Client: The target is a bacterial enzyme of the catechol 2,3-dioxygenase-like lactoylglutathione lyase family.

Target sequence: MQPIIDHIQITVKDLDAAEAFYDRLMPILGFDLAHKAKGKVPAHEFEVVEYYHPALIFAINSPRSAFKDDSIHRRKPGALHHIAFKASSRNEIDELYPLIKAAGAHIVDVPKFYPQHGESYYALFFKDQEGIKYELVFEEGRMG

Starting nanobody, numbered sequentially: EVQLVESGGGLVQAGGSLRLSCVASGIIIRNNLIAWYRQPPGNERDWVATIIQGVPLYADSVKGRFTVSRDNAKNTLYLQMNSLEPEDTATYYCWDFKKKIWGQGTLVTVSS

Co-folded model of the target and the binder:
């Protein structure tokens, strides 16, 4: 078993507003918008937008109508705390940071070292407009 | 083979204007994310501008002075630089995010 994530799907509150943001963010992260797809899933009462990368599919969906007014908080039980994308180098994180900011992300903290996670642990934390949190991370020799 | 070729750099007085071109070959510019970066003498490369889904995005240092655009028929990304300042002195590069390729760069020198 190779524990490689094939796809991730996240429920957002406002799919139209989220699509506008993720259309700007996902190309910065290497996703190919030529293969972006949209669909409806009536059996589960949502619409979905899918972003494609050779390594994984990232999708956002509308909430079921019964939950459209629910608040998002990443520390509630069962909530998405954050997703980390692996960068190829510290330089890549530094180069992508100003674009991610310009795309409209809320920057939680600038790129920096986090020695409490390891001497070479280097990361950027940011959120979408709804408070869903992401990380770009680079760490040397993790398996050592 | 993918290439990015920048041109249009030169010496210009403060307050002046230049237009840079980045001609792409081996890729279709419409289907790729290509950005302008610059490297001031003795410094790191900094992002300047790009177009994502028809929306131009700018670094704070150039907002209101620089305009990024593209011509899909000519497979070319442009950077119109107005109200140039000595701090804009740099080598300007194109970067393709998908292929991870830099152009050779074009030097812009702004004298006071």
């Amino acid at each position: 078993m190779q524990p490689i994530i094939d796809h991730i799907q996240i429920t957002v509150k406002d799919l139209d507003a989220a699509e506008a943001f993720y259309d700007r963010l996902m190309p910065i992260l290497g996703f190919d918008l030529a293969h972006k797809a949209k669909g409806k899933v009536p059996a589960h009462e949502f619409e979905v937008v899918e972003y494609y990368h050779p390594a994984l599919i990232f999708a956002i969906n509308s909430p079921r109508s019964a939950f459209k007014d629910d608040s998002i908080h990443r520390r509630k039980p069962g909530a998405l705390h954050h997703i980390a994308f692996k960068a190829s180098s510290r330089n890549e994180i530094d180069e992508l940071y100003p674009l991610i900011k310009a795309a409209g992300a809320h920057i939680v903290d600038v790129p920096k070292f986090y020695p409490q996670h390891g001497e070479s642990y280097y990361a950027l934390f940011f959120k979408d407009q709804e408070g869903i949190k992401y990380e770009l991370v680079f760490e040397e020799g993790r398996m050592g | 083979e993918v290439q990015l070729v920048e041109s249009g750099g030169g010496l210009v007085q403060a307050g002046g204007s230049l237009r840079l071109s980045c001609v792409a070959s081996g890729i279709i510019i419409r289907n790729n994310l290509i950005a302008w970066y610059r490297q001031p003498p003795g410094n790191e490369r900094d992002w300047v501008a790009t177009i994502i889904q028809g929306v131009p995005l700018y670094a704070d240092s150039v907002k209101g002075r620089f305009t990024v655009s593209r011509d899909n028929a000519k497979n070319t990304l442009y950077l119109q630089m107005n109200s140039l300042e000595p701090e804009d002195t740099a080598t300007y590069y194109c970067w393709d995010f998908k292929k991870k390729i830099w152009g050779q760069g074009t030097l812009v020198t702004v004298s006071s």

Consultant: All structures and binding effects here come from computation rather than measurement.

Client: Is a gain, a loss or no change predicted from swapping I52V and F97Y in the nanobody?

Consultant: A predicted loss. In the starting design, I52 in CDR2 rests against target R24 and I28, while F97 in CDR3 meets target L96 and L99. The swaps shorten one side chain and add a hydroxyl to the other. The pair yields no reliable pose, so I cannot blame either one.

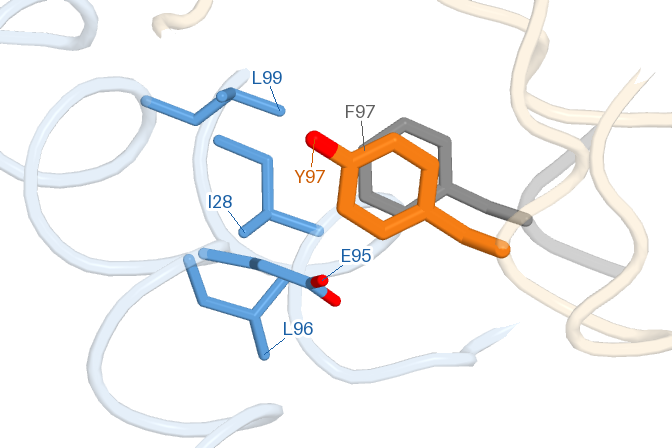
F97Y is shown near target I28, E95, L96 and L99, with the old side chain gray, the new one orange and target residues blue. These views use one predicted model apiece and draw its polar contacts as dashes; the text follows the consensus of the predictions, so the two can differ.

Client: True or false: with G54T, the nanobody is expected to bind less well than the starting design.

Consultant: False; it is predicted to bind better and becomes the best design so far. Neither glycine nor threonine at this CDR2 position keeps a lasting contact with the target. Threonine might restrict the loop's flexibility, but the contacts do not explain the gain.

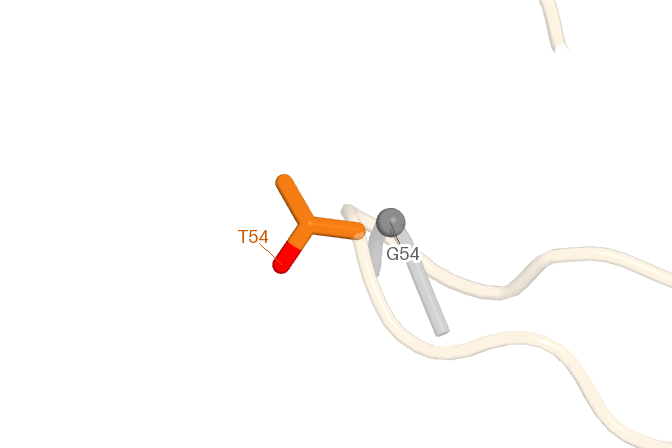
G54T is shown with no target residue close enough to draw.

Client: If we add L57I and F97L, would it lose grip?

Consultant: Yes, its predicted grip loosens, so neither swap stays. L57 in CDR2 covers target A102 and A103, whereas isoleucine reaches only A102. Leucine at 97 keeps target L96 but trades L99 for I28. Nanobody Y37 and W95 make new contacts around target E95, apparently too little to compensate.

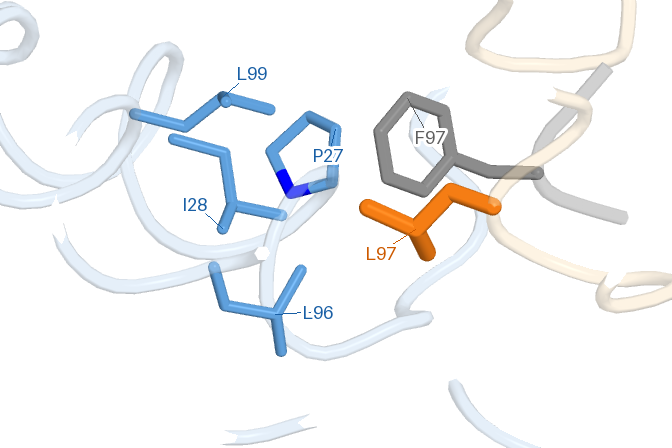
F97L is shown with target P27, I28, L96 and L99.

Client: Could I52M with L57S give a tighter hold?

Consultant: No, the predicted hold is far looser, with no dependable pose. In the best design so far, I52 lies against target R24, P27 and I28, and L57 against A102 and A103. A flexible methionine and a small polar serine may suit this largely nonpolar surface poorly, though their effects cannot be separated.

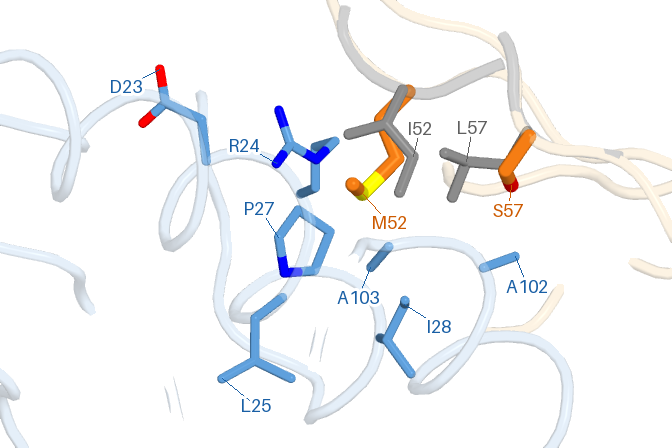
I52M and L57S are shown with target R24, P27, I28, A102 and A103.

Client: What about T50S with L57S: gain, loss or no change?

Consultant: A large predicted loss, again without a settled pose. T50 in CDR2 only grazes target L99, and serine removes its methyl group. Both designs containing L57S fare badly, which points toward the lost leucine packing, although each includes another swap.

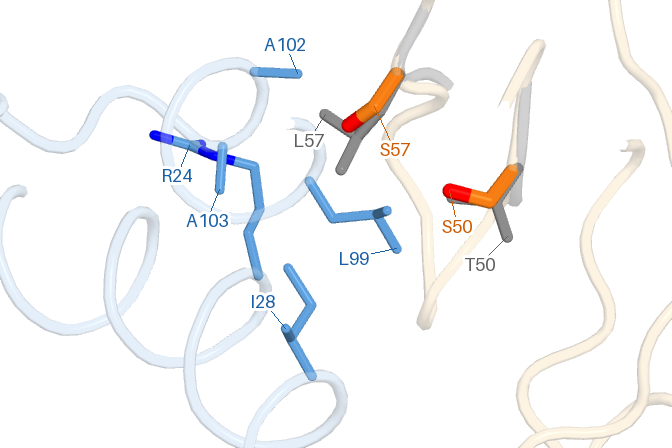
L57S and T50S are shown with target R24, I28, L99, A102 and A103.

Client: True or false: with I52V and P56L, predicted binding falls below the best design so far.

Consultant: False; predicted binding is far better, and both swaps carry forward. The pose shifts. V52 keeps target P27 and I28 but releases R24, which L56 now brushes where proline had no stable contact. Nanobody Q53 gains packing against target P27 and hydrogen bonds to the backbone of target F31 and L33, while the nanobody's own L33 leaves target I28. Removing proline may let CDR2 settle differently, but the credit belongs to the pair.

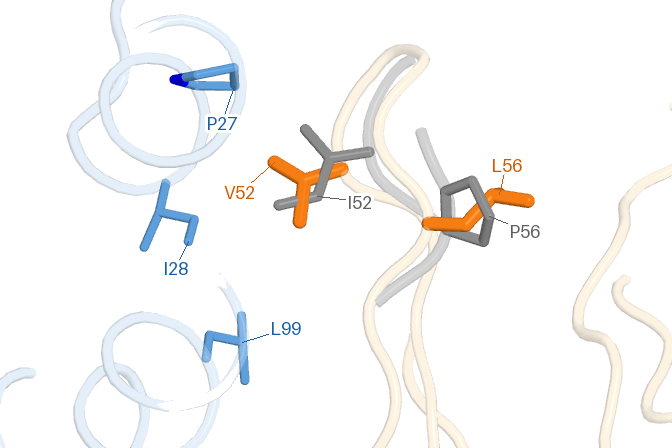
I52V and P56L are shown with target P27, I28 and L99.

Client: If we made V52L, L56H, L57R and F97Y together, would the grip slip?

Consultant: Yes, the predicted grip is far weaker, and no convincing pose emerges. In the best design so far, L57 sits among target I28, L99, A102 and A103. Putting a charged arginine into that greasy patch is a plausible cause, but the other swaps also alter residues touching the target.

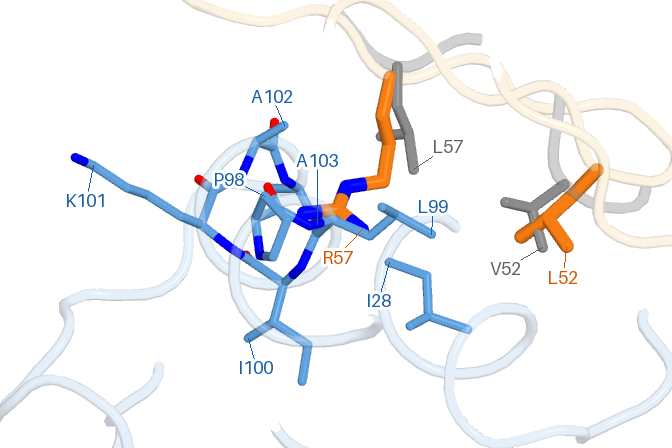
L57R and V52L are shown with target I28, L99, A102, A103 and their neighbors.

Client: Could F97Y alone tighten the hold?

Consultant: No, the predicted hold stays similar, and the swap is not kept. Phenylalanine packs against target E95 and L99. Tyrosine instead meets E92 and L96 and hydrogen bonds to E92. Elsewhere, nanobody L33 and V55 gain packing while V52 loses target I28, so the changes may roughly cancel.

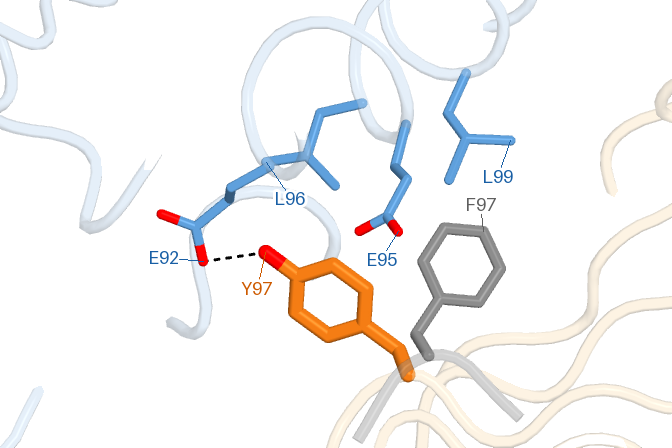
F97Y is shown with target E92, E95, L96 and L99.

Client: Gain, loss or no change from I28T, I29V, N32S and L33M in the nanobody's CDR1?

Consultant: A predicted gain, making this the best design so far. Positions 28, 29 and 32 make no persistent target contact before or after. Nanobody L33 skimmed target L99, and the longer methionine skims L96 too. F97 also picks up target L96, while V52 loses target I28. Better coverage of those leucines may help, but no swap is isolated.

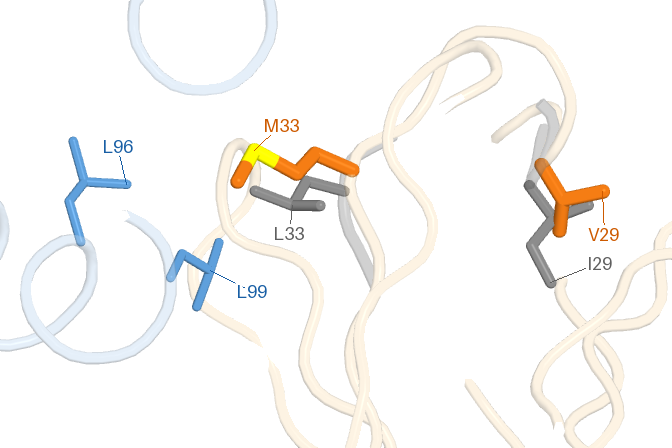
Nanobody swaps L33M and I29V are shown with target L96 and L99.

Client: True or false: L57A leaves the nanobody with poorer predicted binding.

Consultant: True, it is predicted to bind far less well. Leucine spans target I28, L99, A102 and A103, whereas alanine touches only P98 and L99 in a shifted pose. Despite some new contacts elsewhere, framework W47 loses target L99 and A102, and Q53 loses its bond to the target F31 backbone. This lone swap suggests that L57 anchors the surrounding interface.

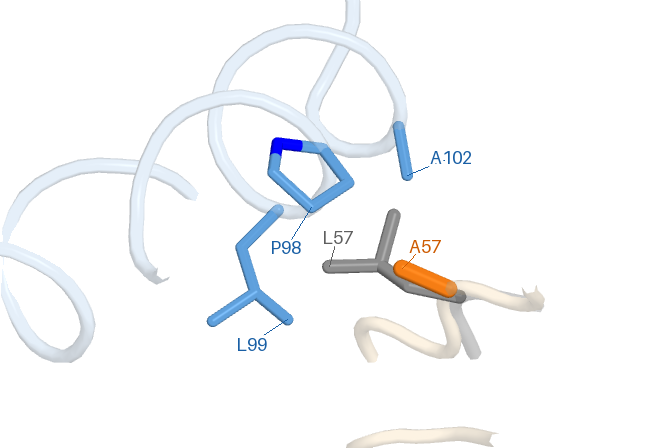
L57A is shown with target P98, L99 and A102.

Client: Would a design with L56F and L57V lose its grip?

Consultant: Yes, the predicted grip loosens greatly. F56 gives up leucine's light touch on target R24, and V57 retains only L99. Valine is nonpolar but shorter, so position 57 probably needs reach as well as greasiness, though L56F may share the blame.

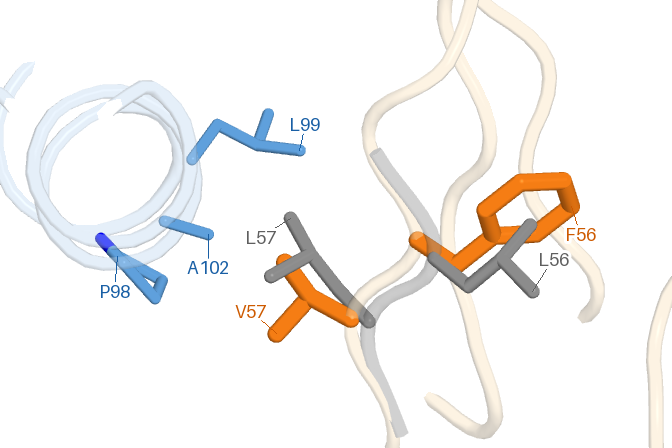
L57V and L56F are shown with target P98, L99 and A102.

Client: Could F97N give a firmer hold?

Consultant: No, the predicted hold is looser. The phenyl ring lies against target E95, L96 and L99, while asparagine only grazes E95 and L96. A small polar amide seems a poor substitute for a broad ring on this helix.

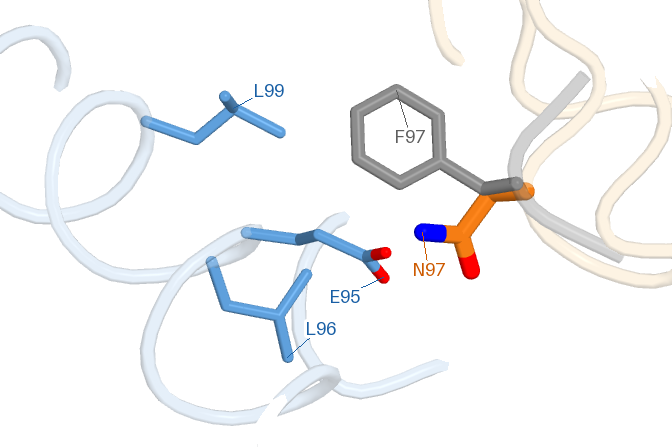
F97N is shown with target E95, L96 and L99.

Client: Is it gain, loss or no change for Y58S with F97L?

Consultant: A large predicted loss. Position 58 in CDR2 just brushes target A102 with either side chain. L97 still reaches target E95, L96 and L99, but only lightly. That fits a preference for a ring at 97, although Y58S could also matter in ways the contacts miss.

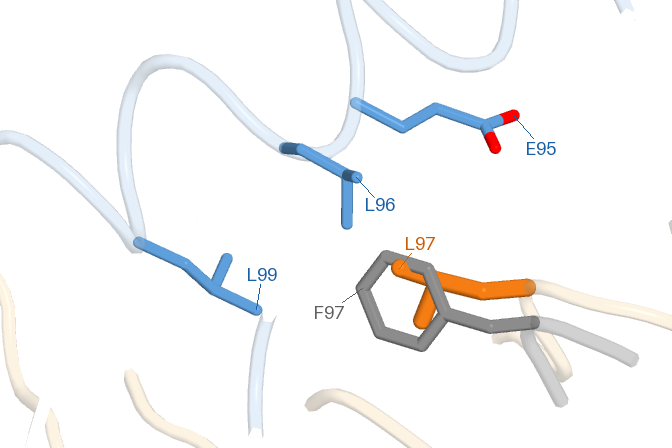
F97L is shown with target E95, L96 and L99.

Client: True or false: T50I, V52H, L56D and Y58R together weaken predicted binding.

Consultant: True, it is predicted to bind far less well. Positions 50, 52 and 58 keep their target partners, L99, P27 and A102 respectively, while D56 loses R24. The unchanged L57 loses target I28 and L99. Nanobody K100 switches its salt bridge from target E95 to E92, and Y37 bonds to the E95 backbone. Together, the swaps may unseat the leucine anchor.

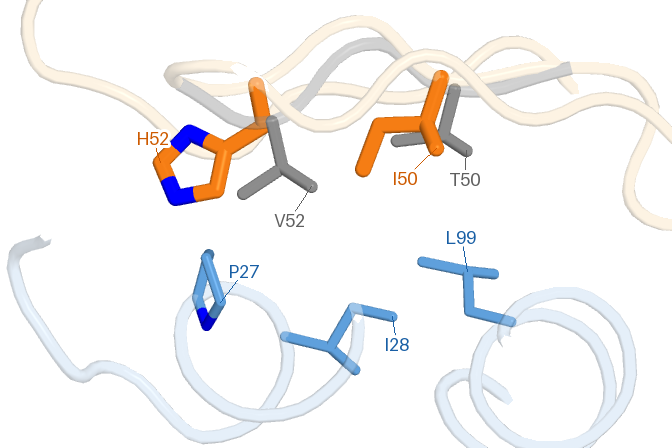
V52H and T50I are shown with target P27, I28 and L99.

Client: If I34L and F97Y were made together, would the nanobody lose grip?

Consultant: No, its predicted grip tightens, and both swaps stay. Position 34 in CDR1 has no regular target contact either way. Y97 keeps target E95 and L99 but drops L96, so the contacts do not explain the gain. F97Y alone made little difference earlier, which hints at an indirect role for I34L, but CDR1 has also changed since then.

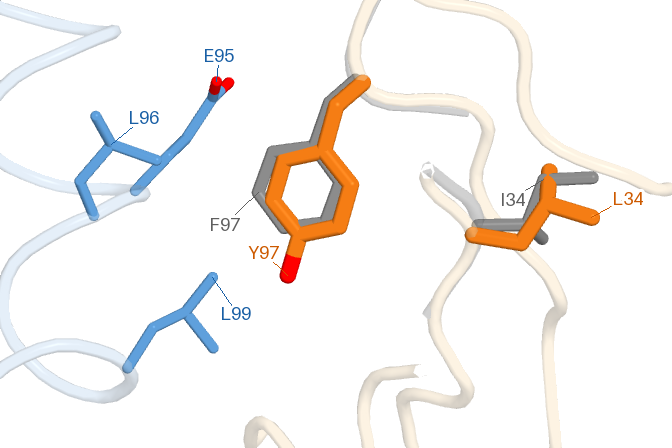
F97Y and I34L are shown with target E95, L96 and L99.

Client: Could V52F strengthen the hold?

Consultant: No, the predicted hold is far looser, so valine stays. Phenylalanine still meets target P27, but neighboring Q53 loses its own packing there. The bulky ring probably crowds a spot that suits a compact side chain.

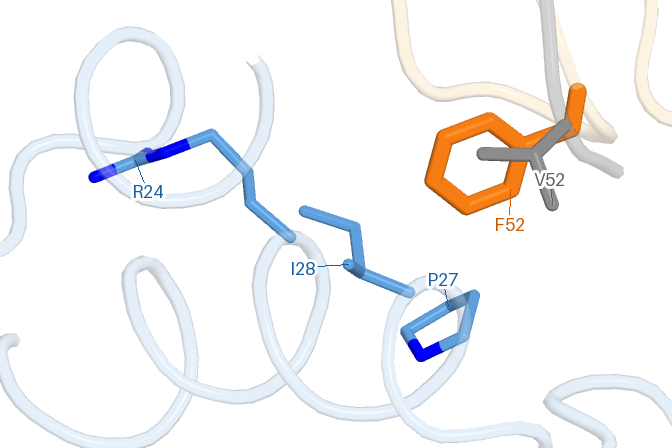
V52F is shown with target R24, P27 and I28.

Client: Which design comes out best overall?

Consultant: The one carrying I28T, I29V, N32S, L33M, I34L, I52V, G54T, P56L and F97Y. It is predicted to bind far better than the start, with a confidently modelled interface.

Final sequence: EVQLVESGGGLVQAGGSLRLSCVASGITVRNSMLAWYRQPPGNERDWVATIVQTVLLYADSVKGRFTVSRDNAKNTLYLQMNSLEPEDTATYYCWDYKKKIWGQGTLVTVSS

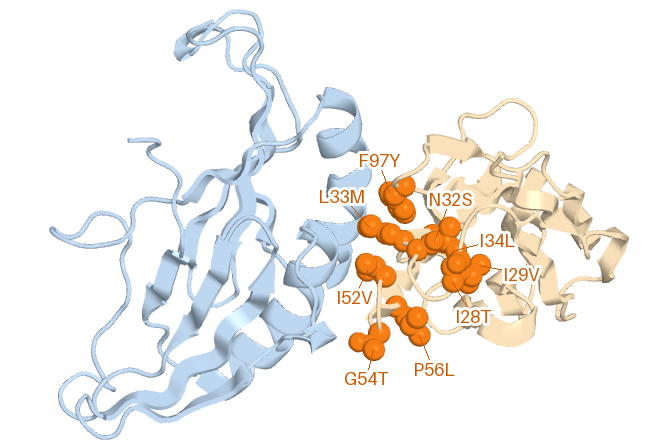
The whole final complex shows the target in pale blue, the nanobody in pale orange and side chains differing from the start as orange spheres.

Client: What does this target want from a binder?

Consultant: The predictions favor nonpolar coverage of the helical surface around target P27, I28, L99, A102 and A103. Nanobody L57 is central, flanked by W47 against target P98, L99 and A102, and T50 against L99. Compact V52 and V55 meet target P27, as does Q53, which also hydrogen bonds to the backbone of target F31 and L33. Position 97 suits an aromatic ring against target E95 and L99, while positively charged K100 pairs with E95. Threonine at 54 is favored despite having no steady contact.

The predictions argue against a bulky ring at 52, a small polar residue at 97, and above all shortening L57. Every design that replaces that leucine fares worse, although only alanine is tried alone.